How does a binder grip a surface that offers a little exposed hydrocarbon and a lot of charge? Our target, an RrF2 family transcriptional regulator from Raoultibacter, presents a methionine and the edge of a strand, bordered by lysines, an arginine and aspartates. A partner has to cover the greasy part while satisfying the polar groups around it. Every structure and binding change we discuss is computed, from a model that judges predicted interfaces, and none is measured.

Here is the target: MRIKATIDYAIRAVLYLAVKGEQCSSREISEAMHIPRDLLVQIAIRLRQASILAAQSGKYGGYSLMKKPADITLYDVVSAMEDEPALPGQDSFCEVTDKGAAELVVGTYQMLQTGLEKSLASTTIEQIAEKKAIPQPEFATA

And here is the starting binder, a 113-residue nanobody: QVQLQESGGGLVQPGGSLRLSCAASGTTDDYYAMGWYRQAPGKERELVASINYQGIKDYAESVEGRFTISRDNVKNTLYLQMNSLKPEDTAMYYCRDLKTKSWGQGTQVTVSS

Here is the predicted structure of the unmutated complex.
């Protein structure tokens, strides 16, 4: 299983800003975290829309975090970059003829998706930036 | 729990000015992130201006140079000074606390001759 590249780059950018604790140019972030510069600009637009980044224009401008690292979760960053759930939903199985089997698979994916979201929501950017113990993944029980 | 109350909206002619205020109560921090958003009829709510937790200001391109966001941390009040108002600035303006994700009730700004 592989994390989508734009999600990976978004986490890198947010983490770099958290570690620096100050405004950084797109060039600085791109070079430090090995993010293609044109992708970083697109990622920053989405992170700004999600209130994760603030942007300042001009030749001395750049990006800074909108909120304290303690108030930004991995879930916030991932959901800002992700238009769809990580796992297929019911729409992906609408043509499956065995509706009972499809329902079981969808239910399993919903459980896994919920567990993933809870794990991401329990991990703050501060925890990562300070090298603190990261909470163990928690999947939905039920 | 943060409660937000906007005021200062109204009817103004093109080229005029208004100053919006947002009184915050039940706040958690003196230096936390807040913003102004607006929603015109039939459109999605959009960011107008924000101040991050360090005091760095971010403006939508459409308002940069005309609007000024500021914050009085003693009074827990967020301001938006709106100059050179245009008809396209007509919208319901909302204050938001970005930590709690709380919204105010909104204040109407109408720019019309």
């Amino acid at each position: 299983m592989r994390i989508k590249a734009t999600i990976d780059y978004a986490i890198r950018a947010v983490l770099y800003l958290a570690v620096k604790g100050e405004q950084c140019s797109s060039r600085e972030i791109s070079e430090a975290m090995h993010i293609p510069r044109d992708l970083l600009v697109q990622i920053a637009i989405r992170l700004r829309q999600a209130s994760i980044l603030a942007a300042q224009s001009g030749k001395y401008g750049g990006y800074s975090l909108m909120k304290k690292p303690a108030d930004i979760t991995l879930y916030d960053v991932v959901s800002a970059m992700e238009d769809e759930p990580a796992l297929p939903g019911q729409d992906s199985f609408c043509e499956v003829t065995d509706k009972g089997a499809a329902e079981l698979v969808v239910g399993t994916y919903q459980m896994l998706q919920t567990g993933l979201e809870k794990s991401l929501a329990s991990t703050t950017i501060e925890q990562i930036a300070e090298k603190k113990a990261i909470p163990q993944p928690e999947f939905a029980t039920a | 729990q943060v409660q937000l109350q906007e005021s200062g909206g109204g009817l103004v002619q093109p080229g005029g000015s208004l100053r919006l205020s947002c009184a915050a109560s039940g706040t958690t921090d003196d230096y936390y992130a807040m913003g102004w958003y607006r929603q015109a009829p039939g459109k999605e709510r959009e960011l107008v201006a924000s101040i991050n937790y360090q005091g760095i200001k971010d403006y939508a391109e459409s308002v940069e140079g005309r609007f000024t966001i500021s914050r009085d941390n003693v009074k827990n009040t967020l301001y938006l000074q709106m100059n050179s108002l245009k008809p396209e600035d007509t919208a319901m303006y909302y204050c938001r606390d970005l930590k709690t994700k709380s919204w105010g009730q909104g204040t109407q700004v109408t720019v019309s001759s």

Numbering runs sequentially along each chain, without an antibody scheme. At the start, the nanobody's A33, S50, N52, Y53 and L98 gather around the target's M66. Further out, its D29, D58 and K101 form salt bridges with the target's K68, R48 and D76, respectively. Each trial mutates the best design so far, which we call the template.

We begin with Y32H in CDR1, and predicted binding is improved. Neither the tyrosine nor the histidine holds a steady contact with the target, so the contacts do not explain the gain. An effect on the loop's shape is one possibility. H32 enters the template.

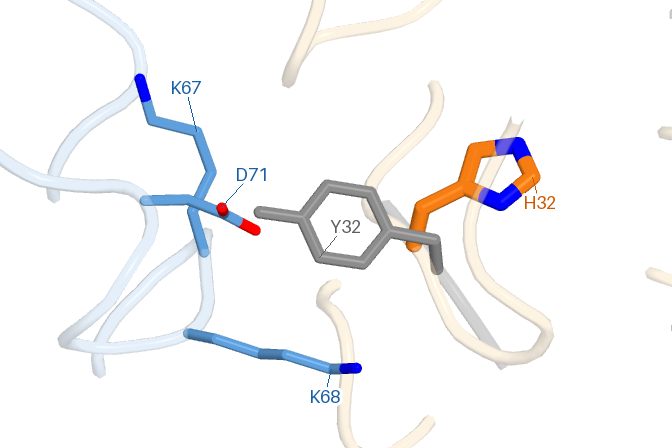
Y32H is shown with the target's K67, K68 and D71; in the close-ups, old side chains are gray, new ones orange and target residues blue. The close-ups each come from a single predicted structure, whose polar contacts are dashed; the text goes by what most predictions agree on, which may be fewer bonds.

Trial 2, K101N in CDR3, underperforms in silico. In this template the lysine only grazes the target's D76, and asparagine makes no lasting contact. The binder's L98 also loses its packing on the target's S51. A long, positive side chain plausibly helps near that aspartate even without a firm salt bridge, and K101 stays.

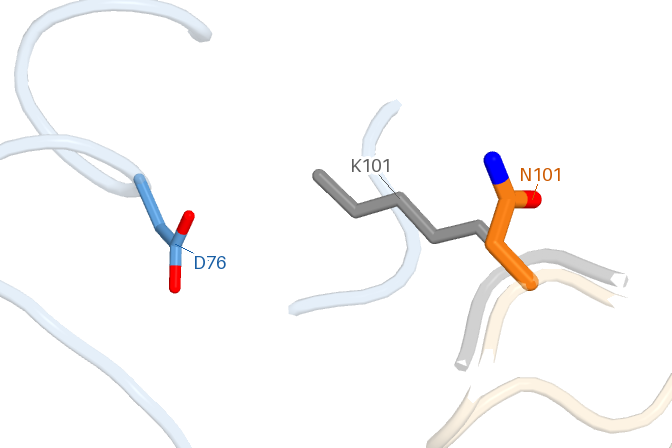
K101N is shown with the target's D76.

Trial 3 combines N52G and Y59L in CDR2 with L98E in CDR3, and the result is inferior by the score. N52 hydrogen-bonds to the target's S64 and the backbone of L65 while resting on M66; glycine keeps only a faint touch on M66. E98 trades M66 for packing and a backbone hydrogen bond at K67, while position 59 stays marginal. The binder's Q54 and D58 lose hydrogen bonds too. Stripping contacts from M66 and its neighbours is a likely cost, but we cannot divide the blame.

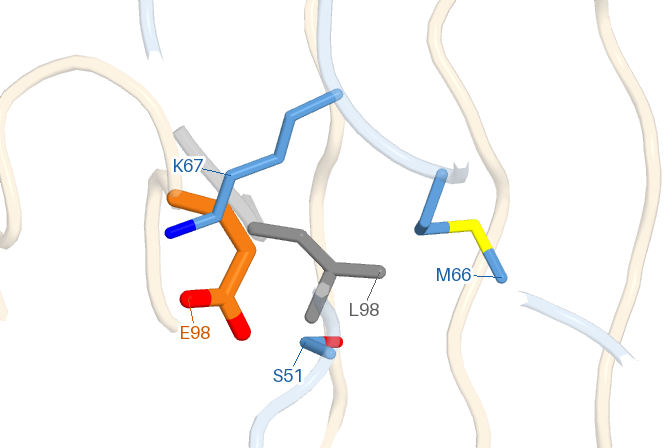
L98E is shown with the target's S51, M66 and K67.

With I56V in CDR2, trial 4 leaves predicted binding essentially unchanged. Valine lies against the target's Q56 as isoleucine does, so the extra carbon seems dispensable. The bond from the binder's N52 to S64 disappears at no evident cost. The template keeps I56.

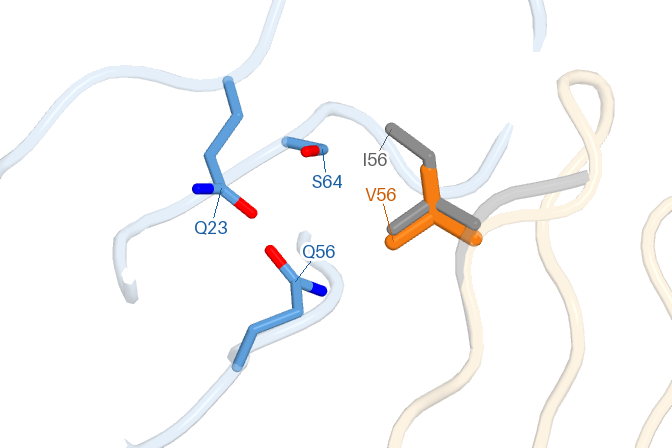
I56V is shown with the target's Q23, Q56 and S64.

Trial 5 brings D29V in CDR1 together with R96A and K99M in CDR3, and is predicted to weaken binding greatly. V29 gives up the salt bridge to the target's K68, though it also removes a like charge near D71. M99 packs against the target's K67 and D71 but cannot keep the lysine's salt bridge to D71. A96 loses a glancing contact with S51. Losing two ion pairs at once may well account for the drop, and we discard the set.

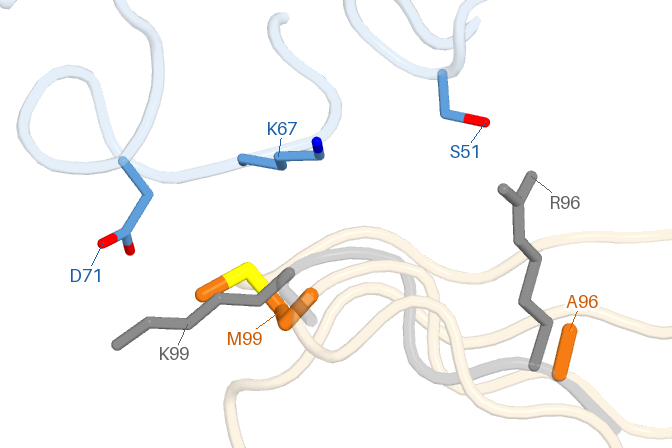
K99M and R96A are shown with the target's S51, K67 and D71.

In trial 6, A33F in CDR1 joins I51L and Y53H in CDR2. This variant is far less likely to bind, by the model, which cannot place it reliably on the target. In the template, A33 sits against M66, I51 just brushes it, and Y53 lies along L65, K67 and K68. A phenyl ring may not fit where a methyl group did, though any of the three mutations could contribute.

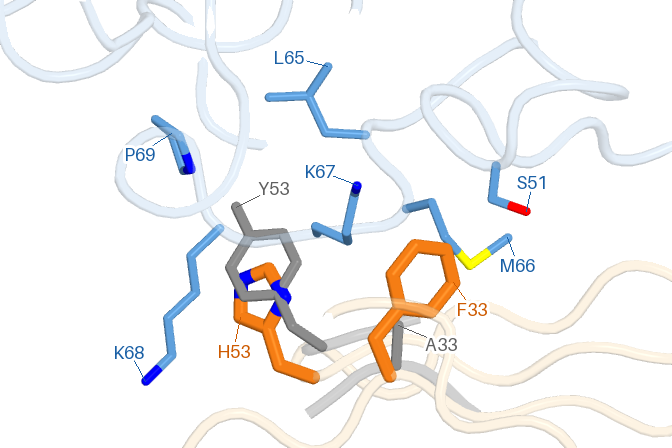
Y53H and A33F, laid onto the earlier design's pose, are shown with the target's S51 and L65 through P69.

Trial 7 makes Y53D alone and performs about as well as the template in silico. The ring's packing goes, as does the main-chain hydrogen bond to the target's M66, but aspartate forms a salt bridge with K68. Elsewhere, the binder's N52 and L98 gain bonds to M66 and K67, while contacts with G21, S64 and A55 lapse. Apparently this lysine-rich stretch accepts either a ring along its carbon chains or an opposite charge. We keep Y53.

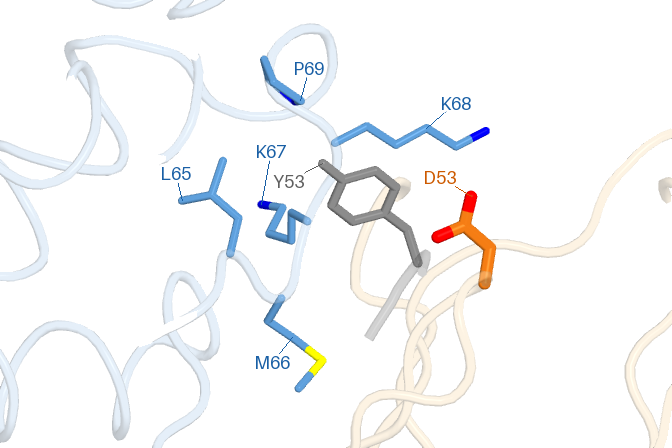
Y53D is shown with the target's L65 through P69.

For trial 8 we have Y31F in CDR1, N52I and Y53L, and predicted binding is sharply reduced. No dependable pose emerges. Y31 had only a light contact with the target's K68, whereas N52 supplied side-chain hydrogen bonds that isoleucine cannot make. Leucine at 53 offers neither a ring nor a charge. The CDR2 mutations are therefore the likelier causes, although neither is isolated here.

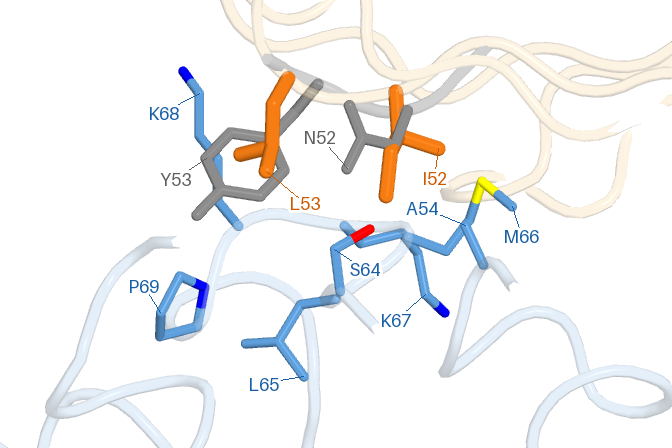
Y53L and N52I, laid onto the earlier design's pose, are shown with the target's A54 and S64 through P69.

Trial 9, S50D in CDR2, is far inferior by the score. Aspartate still rests on the target's M66, as serine does, but the binder's D58 loses its packing on A54 and A55 and its hydrogen bond to the A55 backbone. A carboxylate is costly to bury against methionine, and this one may also repel D58. Serine stays.

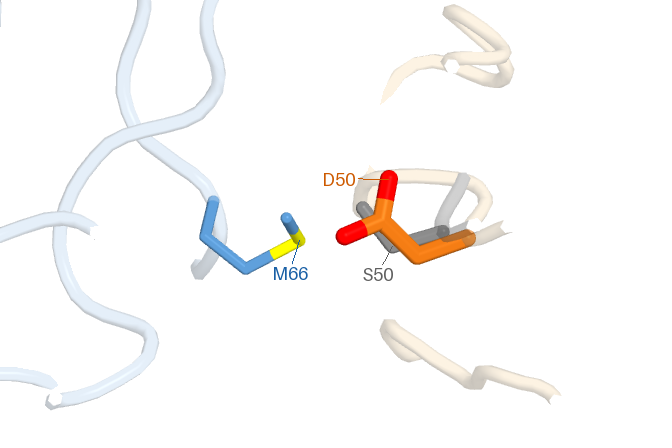
S50D is shown with the target's M66.

Y31V, in trial 10, makes no appreciable difference to predicted binding. Both residues merely skim the target's K68, suggesting that the ring does little at the interface. The template is unaltered.

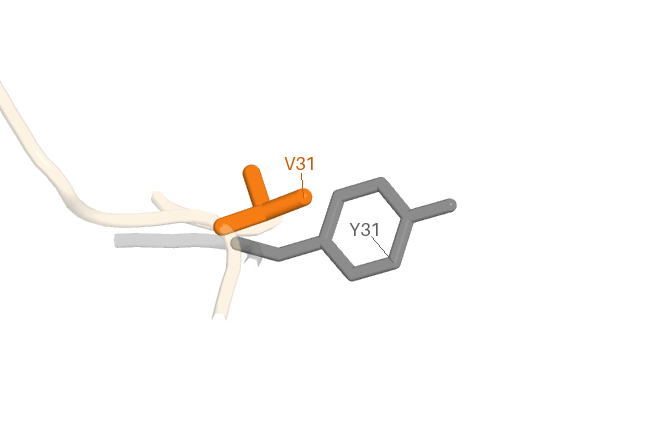
Y31V is shown, with no target residue close enough to be drawn.

Trial 11 introduces A33R, which underperforms badly in silico. The alanine packed against the target's M66, and with arginine there is no trustworthy pose. A long, positive side chain probably finds too little room here, and an unwelcoming neighbourhood beside the target's K67 and K68. We leave it behind.

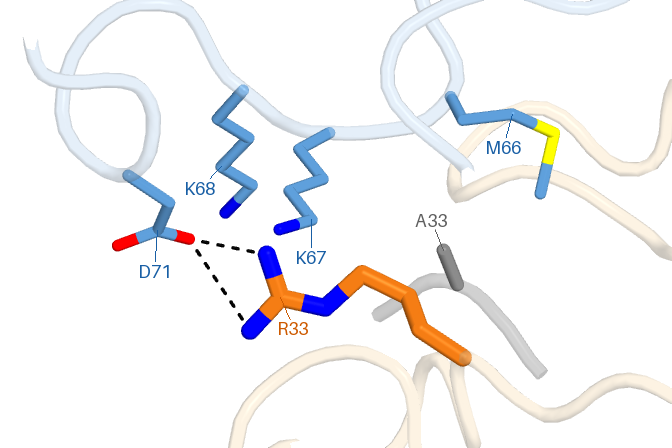
A33R is shown with the target's M66, K67, K68 and D71.

Next, trial 12 groups D29Y, S50I and Y53L, and is predicted to weaken binding severely. Again the complex has no convincing arrangement. The mutations remove the charge that paired with the target's K68, put a branched side chain against M66, and take away the ring lying along L65, K67 and K68. Y53L has now appeared in two such variants, but never by itself, so its role remains uncertain.

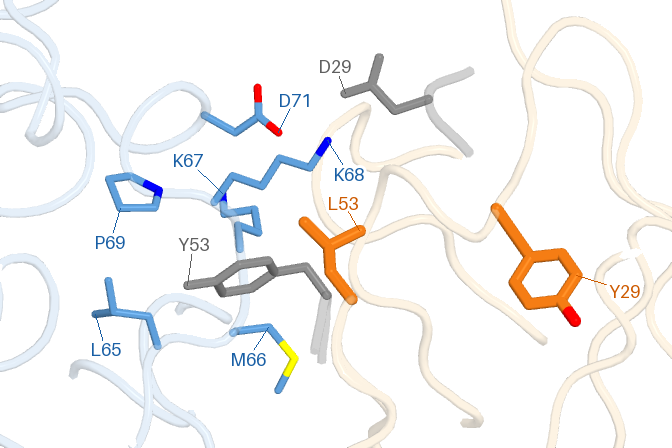
Y53L and D29Y, laid onto the earlier design's pose, are shown with the target's L65 through P69 and D71.

Trial 13 applies Y31R, A33P and R96K, and the design is more likely to bind, by the model. P33 keeps the contact with the target's M66. R31 and K96 have no persistent contacts, and the binder's L98 comes away from S51, so the contacts offer no clear explanation. Proline is compact and might stiffen CDR1, but the credit belongs to the set. All three enter the template.

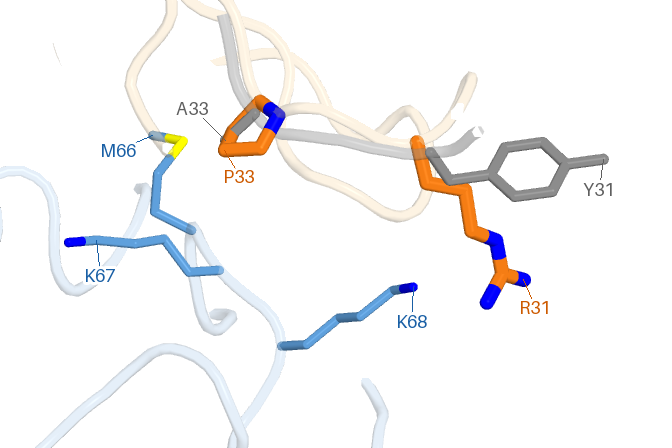
A33P and Y31R are shown with the target's M66, K67 and K68.

Trial 14 returns to I56V on this new template, and the two designs are about level by the score. Either branched side chain covers the target's Q56, as before. I56 remains.

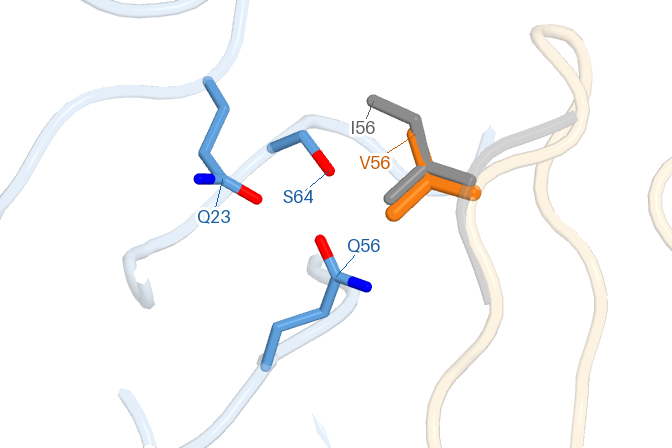
I56V is shown with the target's Q23, Q56 and S64.

In trial 15, CDR2 receives I51M, D58G and Y59F, and predicted binding is reduced. Glycine forfeits the salt bridge to the target's R48, the hydrogen bond to the A55 backbone and most of the packing on that strand. F59 loses the backbone bond to R48, while M51, like isoleucine, hardly reaches M66. D58G removes the most and is the natural suspect, though it is not tested alone. None is kept.

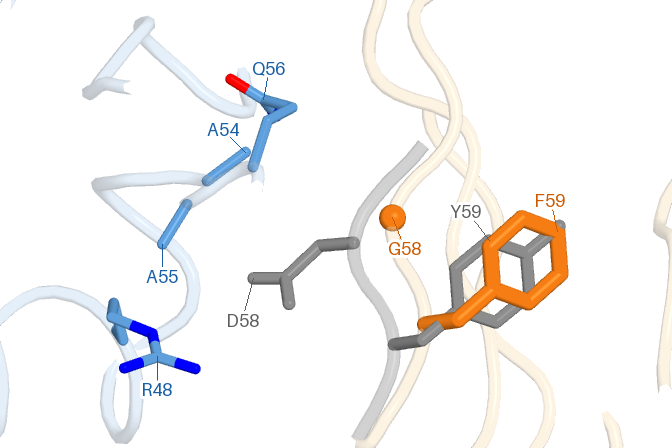
D58G and Y59F are shown with the target's R48, A54, A55 and Q56.

Trial 16 is S50M, with predicted binding about unchanged. Methionine packs against the target's M66 just as serine does. Since this larger, flexible residue is tolerated, the earlier trouble with aspartate looks like a matter of charge more than size. The template retains serine.

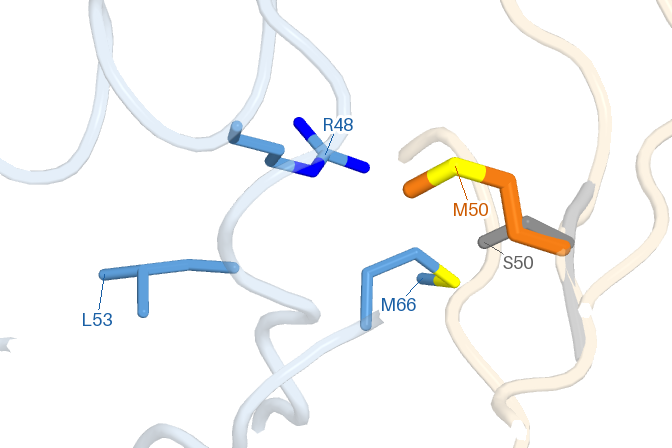
S50M is shown with the target's R48, L53 and M66.

With N52Y, trial 17 is much less likely to bind, by the model, and yields no credible pose. Asparagine's short amide reaches both the target's S64 and the L65 backbone while lying on M66. Tyrosine is probably too long and bulky to do the same. This single mutation supports what the glycine and isoleucine variants suggested, and N52 stays.

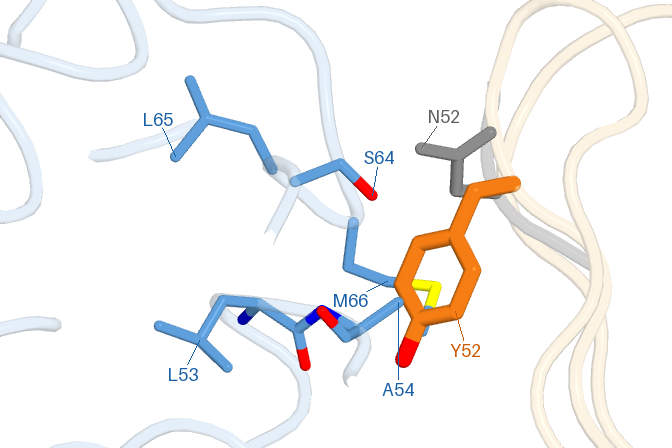
N52Y, laid onto the earlier design's pose, is shown with the target's L53, A54, S64, L65 and M66.

Trial 18, L98A in CDR3, outperforms the template in silico. Alanine still touches the target's M66 and adds a backbone hydrogen bond to K67. The binder's P33 now packs against K67, and framework residue Y37 gains packing and a hydrogen bond at Q49. In exchange, the Y59 bond to R48 and the K99 salt bridge to D71 are lost. The smaller side chain may let the surfaces settle together. The K67 bond alone is unlikely to explain this, since it also appeared in trials 3 and 7 without a gain. We keep A98.

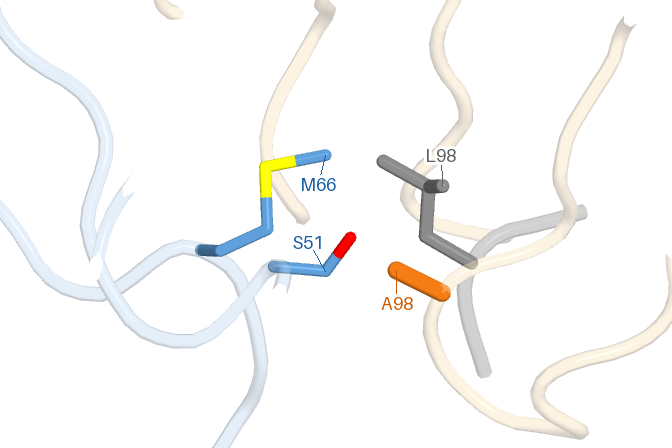
L98A is shown with the target's S51 and M66.

That gives the best design overall, carrying Y31R, Y32H, A33P, R96K and L98A. It is far superior to the start by the score, and its interface is predicted with confidence.

Its sequence is: QVQLQESGGGLVQPGGSLRLSCAASGTTDDRHPMGWYRQAPGKERELVASINYQGIKDYAESVEGRFTISRDNVKNTLYLQMNSLKPEDTAMYYCKDAKTKSWGQGTQVTVSS

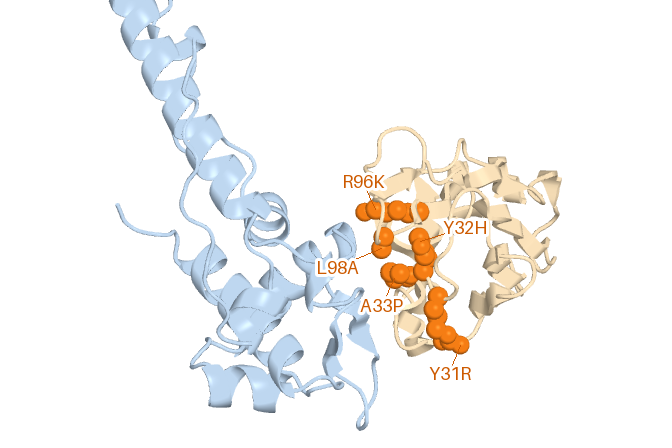
The final complex is shown with the target in pale blue, the binder in pale orange and the side chains that differ from the start as orange spheres.

So what does this target want? The predictions favor compact, uncharged residues around its M66: proline or alanine at binder position 33, alanine at 98, and serine or a flexible methionine at 50. They favor asparagine at 52, bonding to the target's S64 and L65, and either tyrosine or aspartate at 53, beside K68. Isoleucine or valine serves at 56, and histidine is preferred to tyrosine at 32 for reasons the contacts leave open.

Around that centre, the predictions favor complementary charges: the binder's D58 against R48, K101 against D76 and, less certainly, K99 near D71. In the final model, the binder's Y37, R45, L47 and K96 extend the interface across the target's R48, Q49 and S51. What the predictions disfavor is bulk at 33 or 52, a negative charge at 50, and stripping away the charged side chains that pair with the rim of the site.